# Nanobody mutations at a loop-rich site on tyrosine--tRNA ligase

This site asks a binder to cover exposed hydrophobic side chains while satisfying the charged residues and loop backbone around them, since polar groups pay a price when buried without a partner. The target is tyrosine--tRNA ligase from the TACK group of archaea, and the binder is a nanobody.

Target sequence: MIEAKMSKSRPGGAIFIHDSPETIIRKVRGAFCPPREVELNPVMELAKYVVFRDRREPLVVVNRKTGEKLVFNSYSELEDAYVRGRVHPLDLKLTIAEELIRVLEPARRYFLEGAGRRYLEEMREIRITR

Starting nanobody: QVQLVESGGGLVQAGGSLRLSCTASGRTSEIYTIAWFRQAPGKERDRVSAISTDWDLTWYHDSVKGRFTISRDNAKNTVYLQMNSLKPEDTAVYYCAARDKSNQGPGGRYDYWGQGTQVTVSS

The predicted pose of the binder on its target:
Amino acid sequence: MIEAKMSKSRPGGAIFIHDSPETIIRKVRGAFCPPREVELNPVMELAKYVVFRDRREPLVVVNRKTGEKLVFNSYSELEDAYVRGRVHPLDLKLTIAEELIRVLEPARRYFLEGAGRRYLEEMREIRITR
Amino acid sequence: QVQLVESGGGLVQAGGSLRLSCTASGRTSEIYTIAWFRQAPGKERDRVSAISTDWDLTWYHDSVKGRFTISRDNAKNTVYLQMNSLKPEDTAVYYCAARDKSNQGPGGRYDYWGQGTQVTVSS
Repeated sequence: MIEAKMSKSRPGGAIFIHDSPETIIRKVRGAFCPPREVELNPVMELAKYVVFRDRREPLVVVNRKTGEKLVFNSYSELEDAYVRGRVHPLDLKLTIAEELIRVLEPARRYFLEGAGRRYLEEMREIRITR
Repeated sequence: QVQLVESGGGLVQAGGSLRLSCTASGRTSEIYTIAWFRQAPGKERDRVSAISTDWDLTWYHDSVKGRFTISRDNAKNTVYLQMNSLKPEDTAVYYCAARDKSNQGPGGRYDYWGQGTQVTVSS
């Protein structure tokens, strides 16, 4: 059920819970991410709905060229900075990819170790109405 | 090169519905975004809605949220704009536009444009 909702869109344009770190990096680095534009920007969507969803610590984006550290306590702060051109797309992509790997690590380990199969089997026995 | 052809415009009474189609041909595999713009007489051209070819993202201008729905049919290289609960303020020439995946520069310009289709909503 959850995986079906996550894959309802095009599979090649989505991050799956079981994606390897290498796959996550590749997908995020290749994603459309124009400077200053939030609308239709998959990297900003990942920031909003995954990285900041249950986050309790600030997000730190480092400008690789200057060393400047930008600290964001909420998605709205990141969004405002991005629109103003304070965050370079590559710096954003690298940070978001690292945070996605960290956030998804427990779920990925669960599926890689086989425990996720038992969870899926239990959901089938309960039968979730579509 | 990409060519865009709009269809589905016309005259409709307020409260009615129309469905616009935008069919793309040429190098369509390089397109990231297809969008609908509209321009009323004496007004600037504004983006109404957009849909990505990857990541399945959509966008709507606030004035049309809840009334218009953008969708695509990849097999037909066609993007649709379903326009419901039409108002006289929706009267405009509607243009289909496409943005290439490589066009990630500032300004957010669209690379290819259709010729437009007239939508007229009478009181």

Numbering is sequential along each chain and follows no antibody scheme. Every statement about binding comes from a prediction on a computed structure, and nothing is measured.

At the start, the binder's CDR2 lays W55 against target G13, A31, P42 and L46, L57 against target L40, N41, P42 and E45, and W59 against target E39 and L40. Binder Y32 in CDR1 joins R99 and Q104 in CDR3 around target F32. Binder R47, D54 and R99 form salt bridges with target E39, R10 and E37, respectively. Each mutant is made from, and compared with, the best design so far, called the template.

1. T58N+R99T is predicted to impair binding severely. In the template, binder T58 only grazes target L40, whereas R99 lies against target F32 and pairs with E37. The mutant cannot be placed reliably on the target. Threonine has neither the reach nor the charge of arginine, a plausible cause, although the two mutations are not separated.

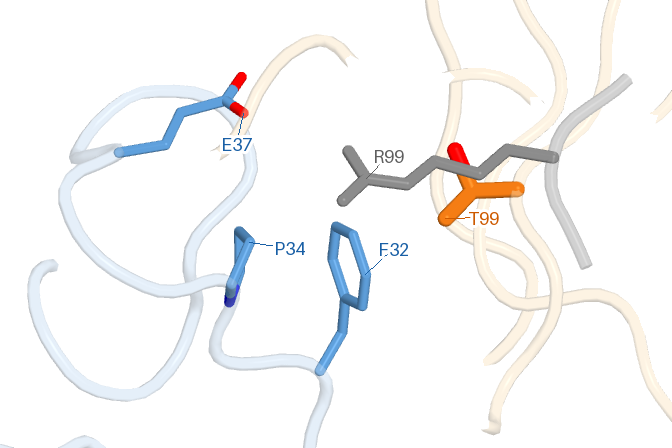
Binder R99T near target F32, P34 and E37, with the old side chain gray, the new one orange and target residues blue. These views use one predicted model apiece and draw its polar contacts as dashes; the text follows the consensus of the predictions, so the two can differ.

2. S52Y+Q104N is expected to reduce affinity sharply, and no dependable binding geometry emerges. Binder Q104 normally rests on target F32 and P34 and hydrogen-bonds to the C33 backbone. Asparagine keeps the amide but is one methylene shorter, so it may fall short. Tyrosine could also crowd the spot where binder S52 skims target L40.

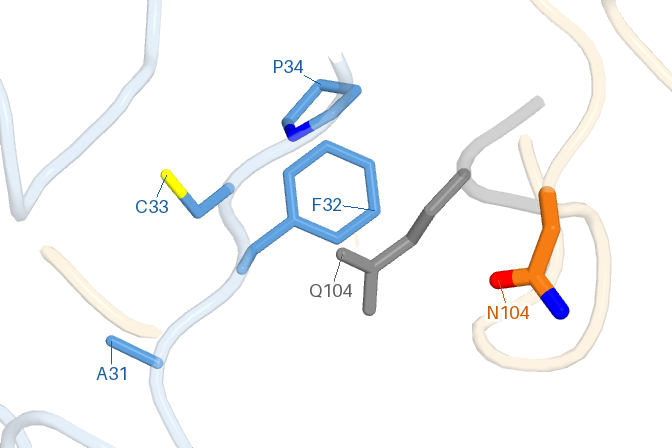
Binder Q104N, overlaid on the template's pose, beside target A31, F32, C33 and P34.

3. T33V+L57V is computed to be unfavorable. Binder V33 sits more firmly against target L40 than threonine does, while V57 keeps target L40, P42 and E45 but loses N41. Binder D54 and N74 gain contacts, but R99 leaves target F32 and binder G108 loses its backbone hydrogen bond to target E37. The rearrangement apparently costs more than it returns.

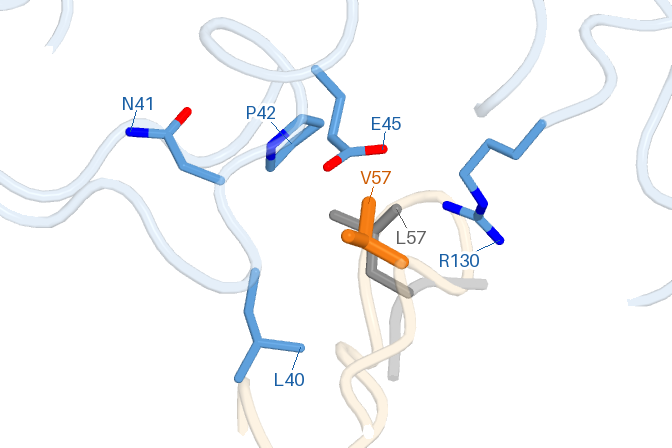
Binder L57V with target L40, N41, P42 and E45.

4. D56Q+K101E is predicted to destabilize the complex greatly. Binder D56 and K101 only brush target S9 and F32, respectively, and the mutant has no trustworthy model, so contacts do not explain the result. One possibility is that a new negative charge in CDR3 is repelled by target E37 and E39.

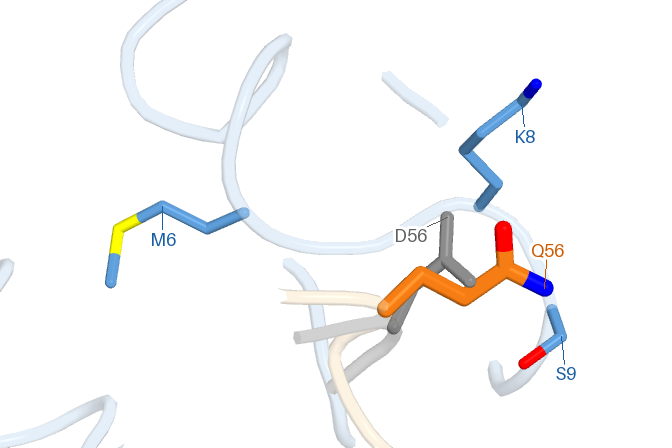
Binder D56Q near target M6, K8 and S9.

5. S52T+G105P is predicted to diminish binding. With its extra methyl group, binder T52 settles against target L40, while P105, like the glycine before it, hardly meets target E37. Neighboring binder Q104 trades its contact with target F32 for one with P35, suggesting a less suitable position for CDR3.

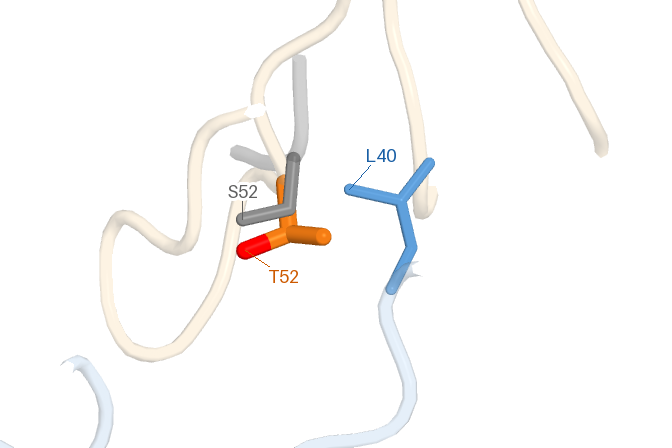
Binder S52T beside target L40.

6. For Y32E+T58L, the computed effect is unfavorable. Binder E32 still lies against target F32, and L58 remains at the fringe of target L40, but binder T53 loses its backbone hydrogen bond to target R10. A carboxylate is probably a poorer neighbor for a phenyl ring than tyrosine is, even though the contact persists.

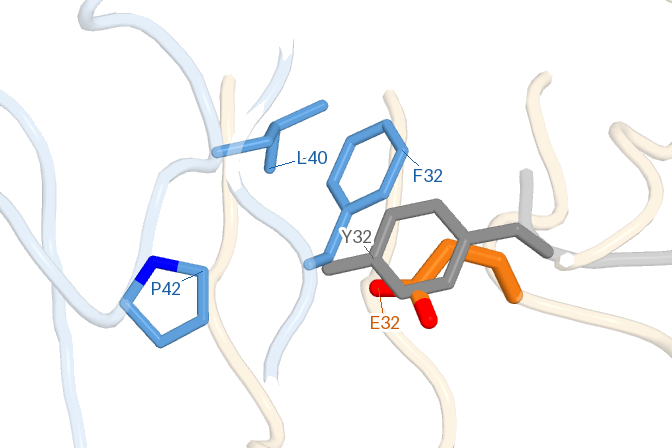
Binder Y32E with target F32, L40 and P42.

7. N103A+G107H is expected to reduce affinity. Binder residue 103 gives up a faint contact with target F32, and residue 107 shifts its light touch from target E37 to E39. Farther away, target R10 loses its hydrogen bond with binder T53 and its salt bridge with D54. These losses may outweigh relief from the like charge of binder R72.

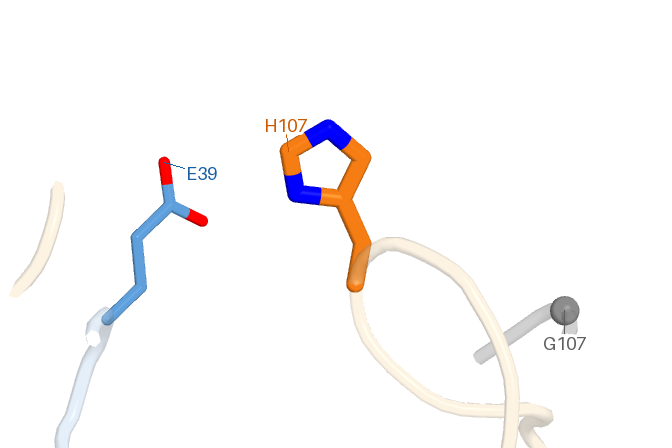
Binder G107H near target E39, with the template overlaid on the mutant's pose.

8. R99S+Q104L is predicted to diminish binding drastically, leaving the binder's placement uncertain. Serine cannot reproduce the salt bridge from binder R99 to target E37, and leucine lacks the amide that binder Q104 offers the target C33 backbone. Together with mutants 1 and 2, this suggests that these positions need both length and a polar tip.

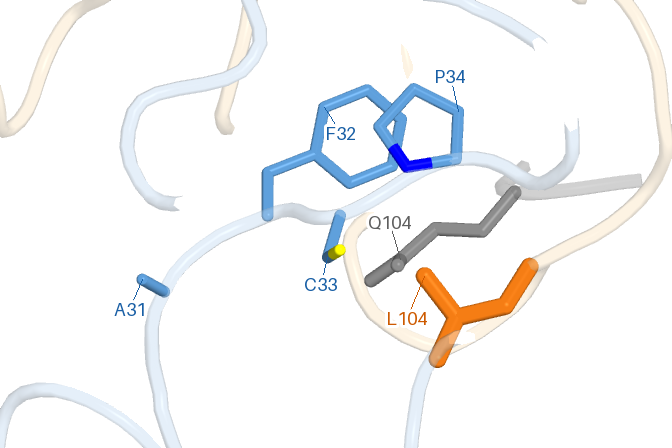
Binder Q104L beside target A31, F32, C33 and P34.

9. L57F+T58V is computed to be highly unfavorable. Binder L57 fits against target L40, N41, P42 and E45 in the template, while T58 is peripheral. No reliable complex shows the new contacts, but a rigid phenyl ring may be too bulky for the space that leucine fills.

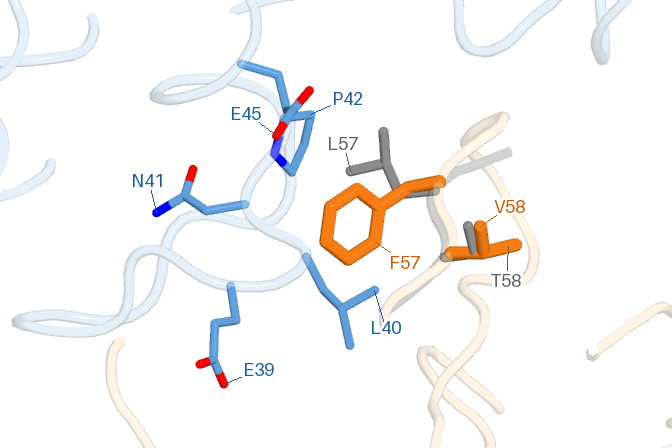
Binder L57F+T58V, overlaid on the template's pose, near target E39, L40, N41, P42 and E45.

10. L57F+G107S is predicted to impair binding greatly, again without a credible docked structure. Binder G107 makes only glancing contact with target E37 in the template. Suspicion therefore falls on the phenylalanine shared with mutant 9, though replacing glycine could also restrict the loop.

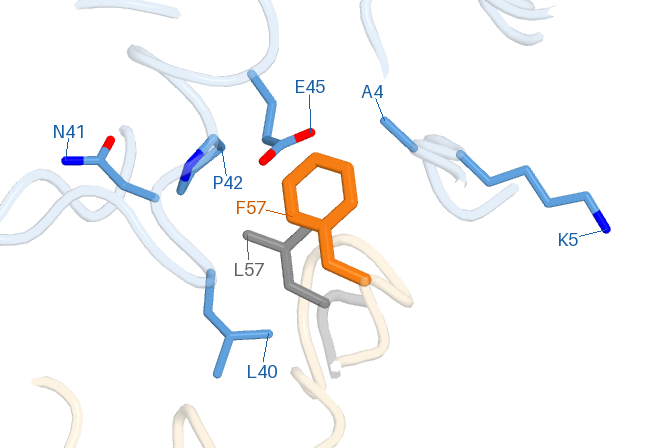
Binder L57F with target A4, K5, L40, N41, P42 and E45.

11. With L57F+G105E, affinity is expected to be much reduced. The new contacts cannot be assigned, but glutamate at binder position 105 could repel target E37, which the glycine just reaches. Three large setbacks with different partner mutations implicate L57F, although it is never tested alone. The starting design is still the template.

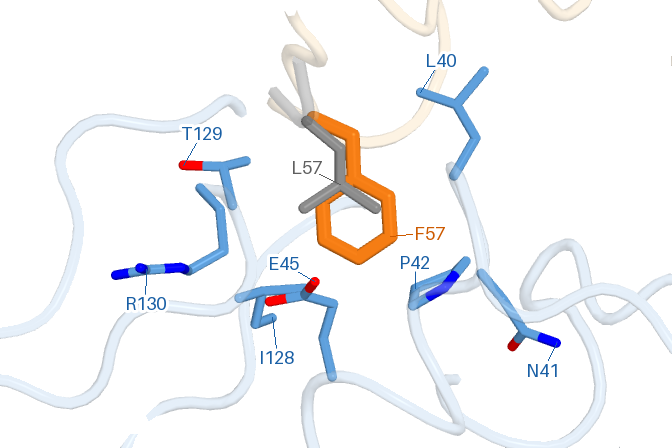
Binder L57F with target L40, N41, P42, E45 and I128 to R130.

12. T33Y+K101Y is predicted to improve binding. Two marginal contacts become substantial: binder Y33 lies against target F32 and L40, and Y101 against target R10 and F32. Binder D54 now meets target G13, whose backbone hydrogen-bonds to that of binder W55. Target R10 loses its hydrogen bond to binder T53, but also its closeness to R72. Fuller burial of the hydrophobic patch is a likely reason, with credit belonging to the pair. This mutant becomes the template.

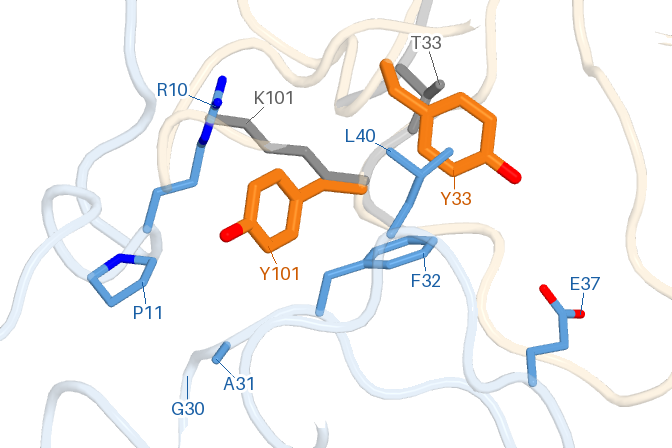
Binder T33Y+K101Y near target R10, F32 and L40, with the earlier binder overlaid on the mutant's pose.

13. S29D+T53V is predicted to destabilize the complex severely. In the template, binder S29 scarcely reaches target R10 and binder T53 has no persistent partner, while the mutant yields no convincing arrangement. The contacts offer no explanation, though altered CDR conformations are conceivable.

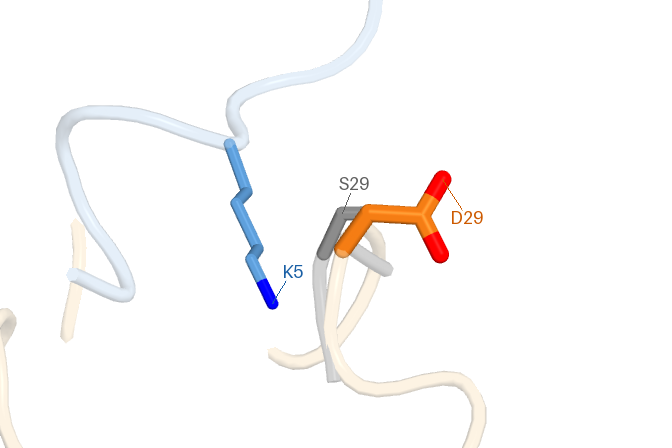
Binder S29D, overlaid on the template's pose, near target K5.

14. D54P+Y101K is computed to be strongly unfavorable, with the binding mode unresolved. Proline removes the charge that pairs binder D54 with target R10 and may distort the backbone beside binder W55. Lysine removes the ring lying on target R10 and F32. Since the starting design docks with K101, proline may be the larger problem.

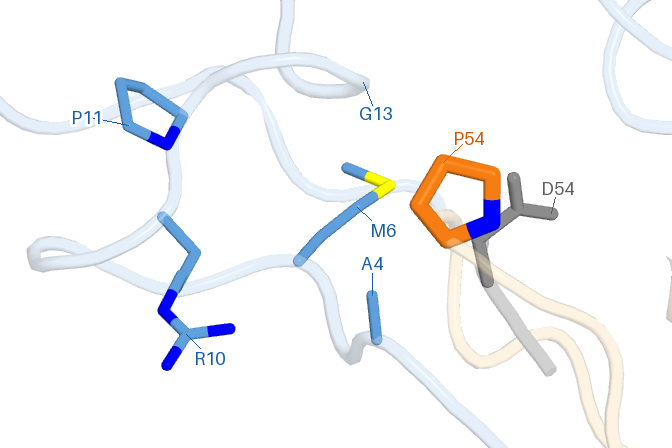
Binder D54P beside target R10, P11 and G13.

15. Y33I+D100L is expected to enhance affinity. Binder I33 retains target F32 and L40, so a ring appears unnecessary there, and L100, like the aspartate, only skirts target F32. Binder L57 gains contact with target N41. Meanwhile, target L40 loses a backbone hydrogen bond from binder Y32 and contact with A50, and binder D54 leaves target G13. These changes do not clearly explain the gain, which might reflect better packing within the binder's loops. Both mutations enter the template.

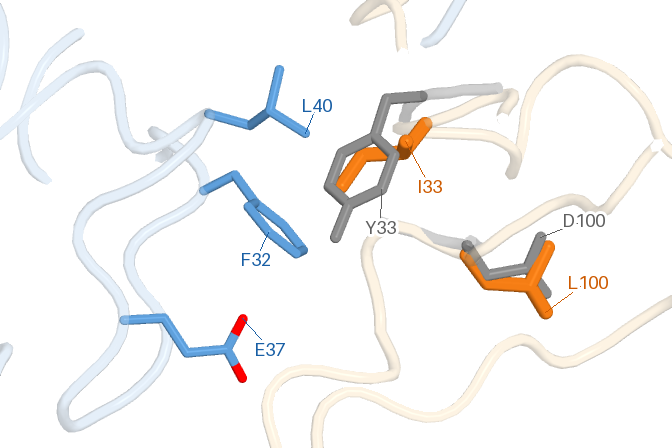
Binder Y33I+D100L with target F32, E37 and L40.

16. L57Q+Y101P is predicted to diminish binding steeply, and no well-defined complex results. In the current template, binder Y101 covers target G30, A31 and F32 and hydrogen-bonds to the G30 backbone. Proline has neither its aromatic surface nor its hydroxyl, while glutamine at binder position 57 would bring a polar amide toward target L40 and P42. Either could be responsible, and the template stands.

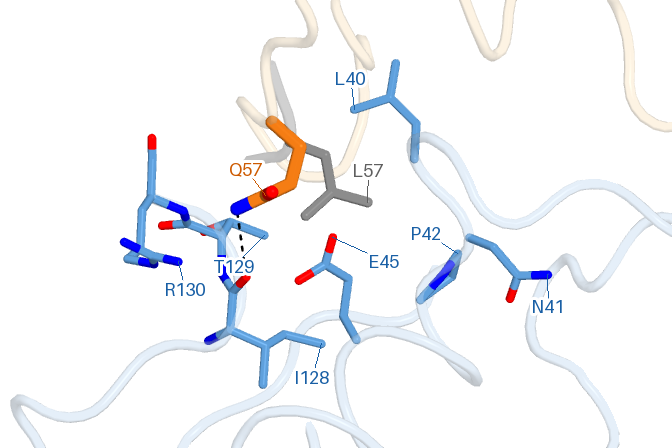
Binder L57Q near target L40, N41, P42 and E45.

The best design is mutant 15, which carries T33I+D100L+K101Y relative to the start. It is predicted to bind far better than the starting nanobody, and its interface is modelled with confidence.

Final nanobody: QVQLVESGGGLVQAGGSLRLSCTASGRTSEIYIIAWFRQAPGKERDRVSAISTDWDLTWYHDSVKGRFTISRDNAKNTVYLQMNSLKPEDTAVYYCAARLYSNQGPGGRYDYWGQGTQVTVSS

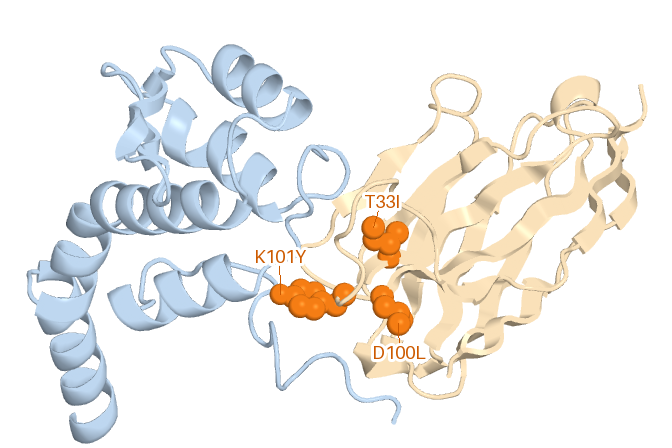
The whole final complex, with the target pale blue, the binder pale orange and side chains that differ from the start as orange spheres.

The predictions favor a binder that covers target F32 and L40 with well-fitted nonpolar surface: aromatic rings at binder positions 32 and 101, isoleucine at 33 together with leucine at 100, and leucine at 57. Binder W55 spreads over target G12 to I15, A31, P42 and L46, and W59 over target E39 and L40, though neither tryptophan is tested by mutation. Around this core, the favored designs keep polar groups that reach specific partners: binder R99 to target E37, binder R47 and W59 to target E39, and binder Y101 and Q104 to the target backbone at G30 and C33.

The predictions argue against shortening binder R99 or Q104, making position 57 smaller, aromatic or polar, adding acidic residues to CDR1 or CDR3, and putting proline into the contacting loops. Because every mutation comes paired with another, these preferences remain inferences.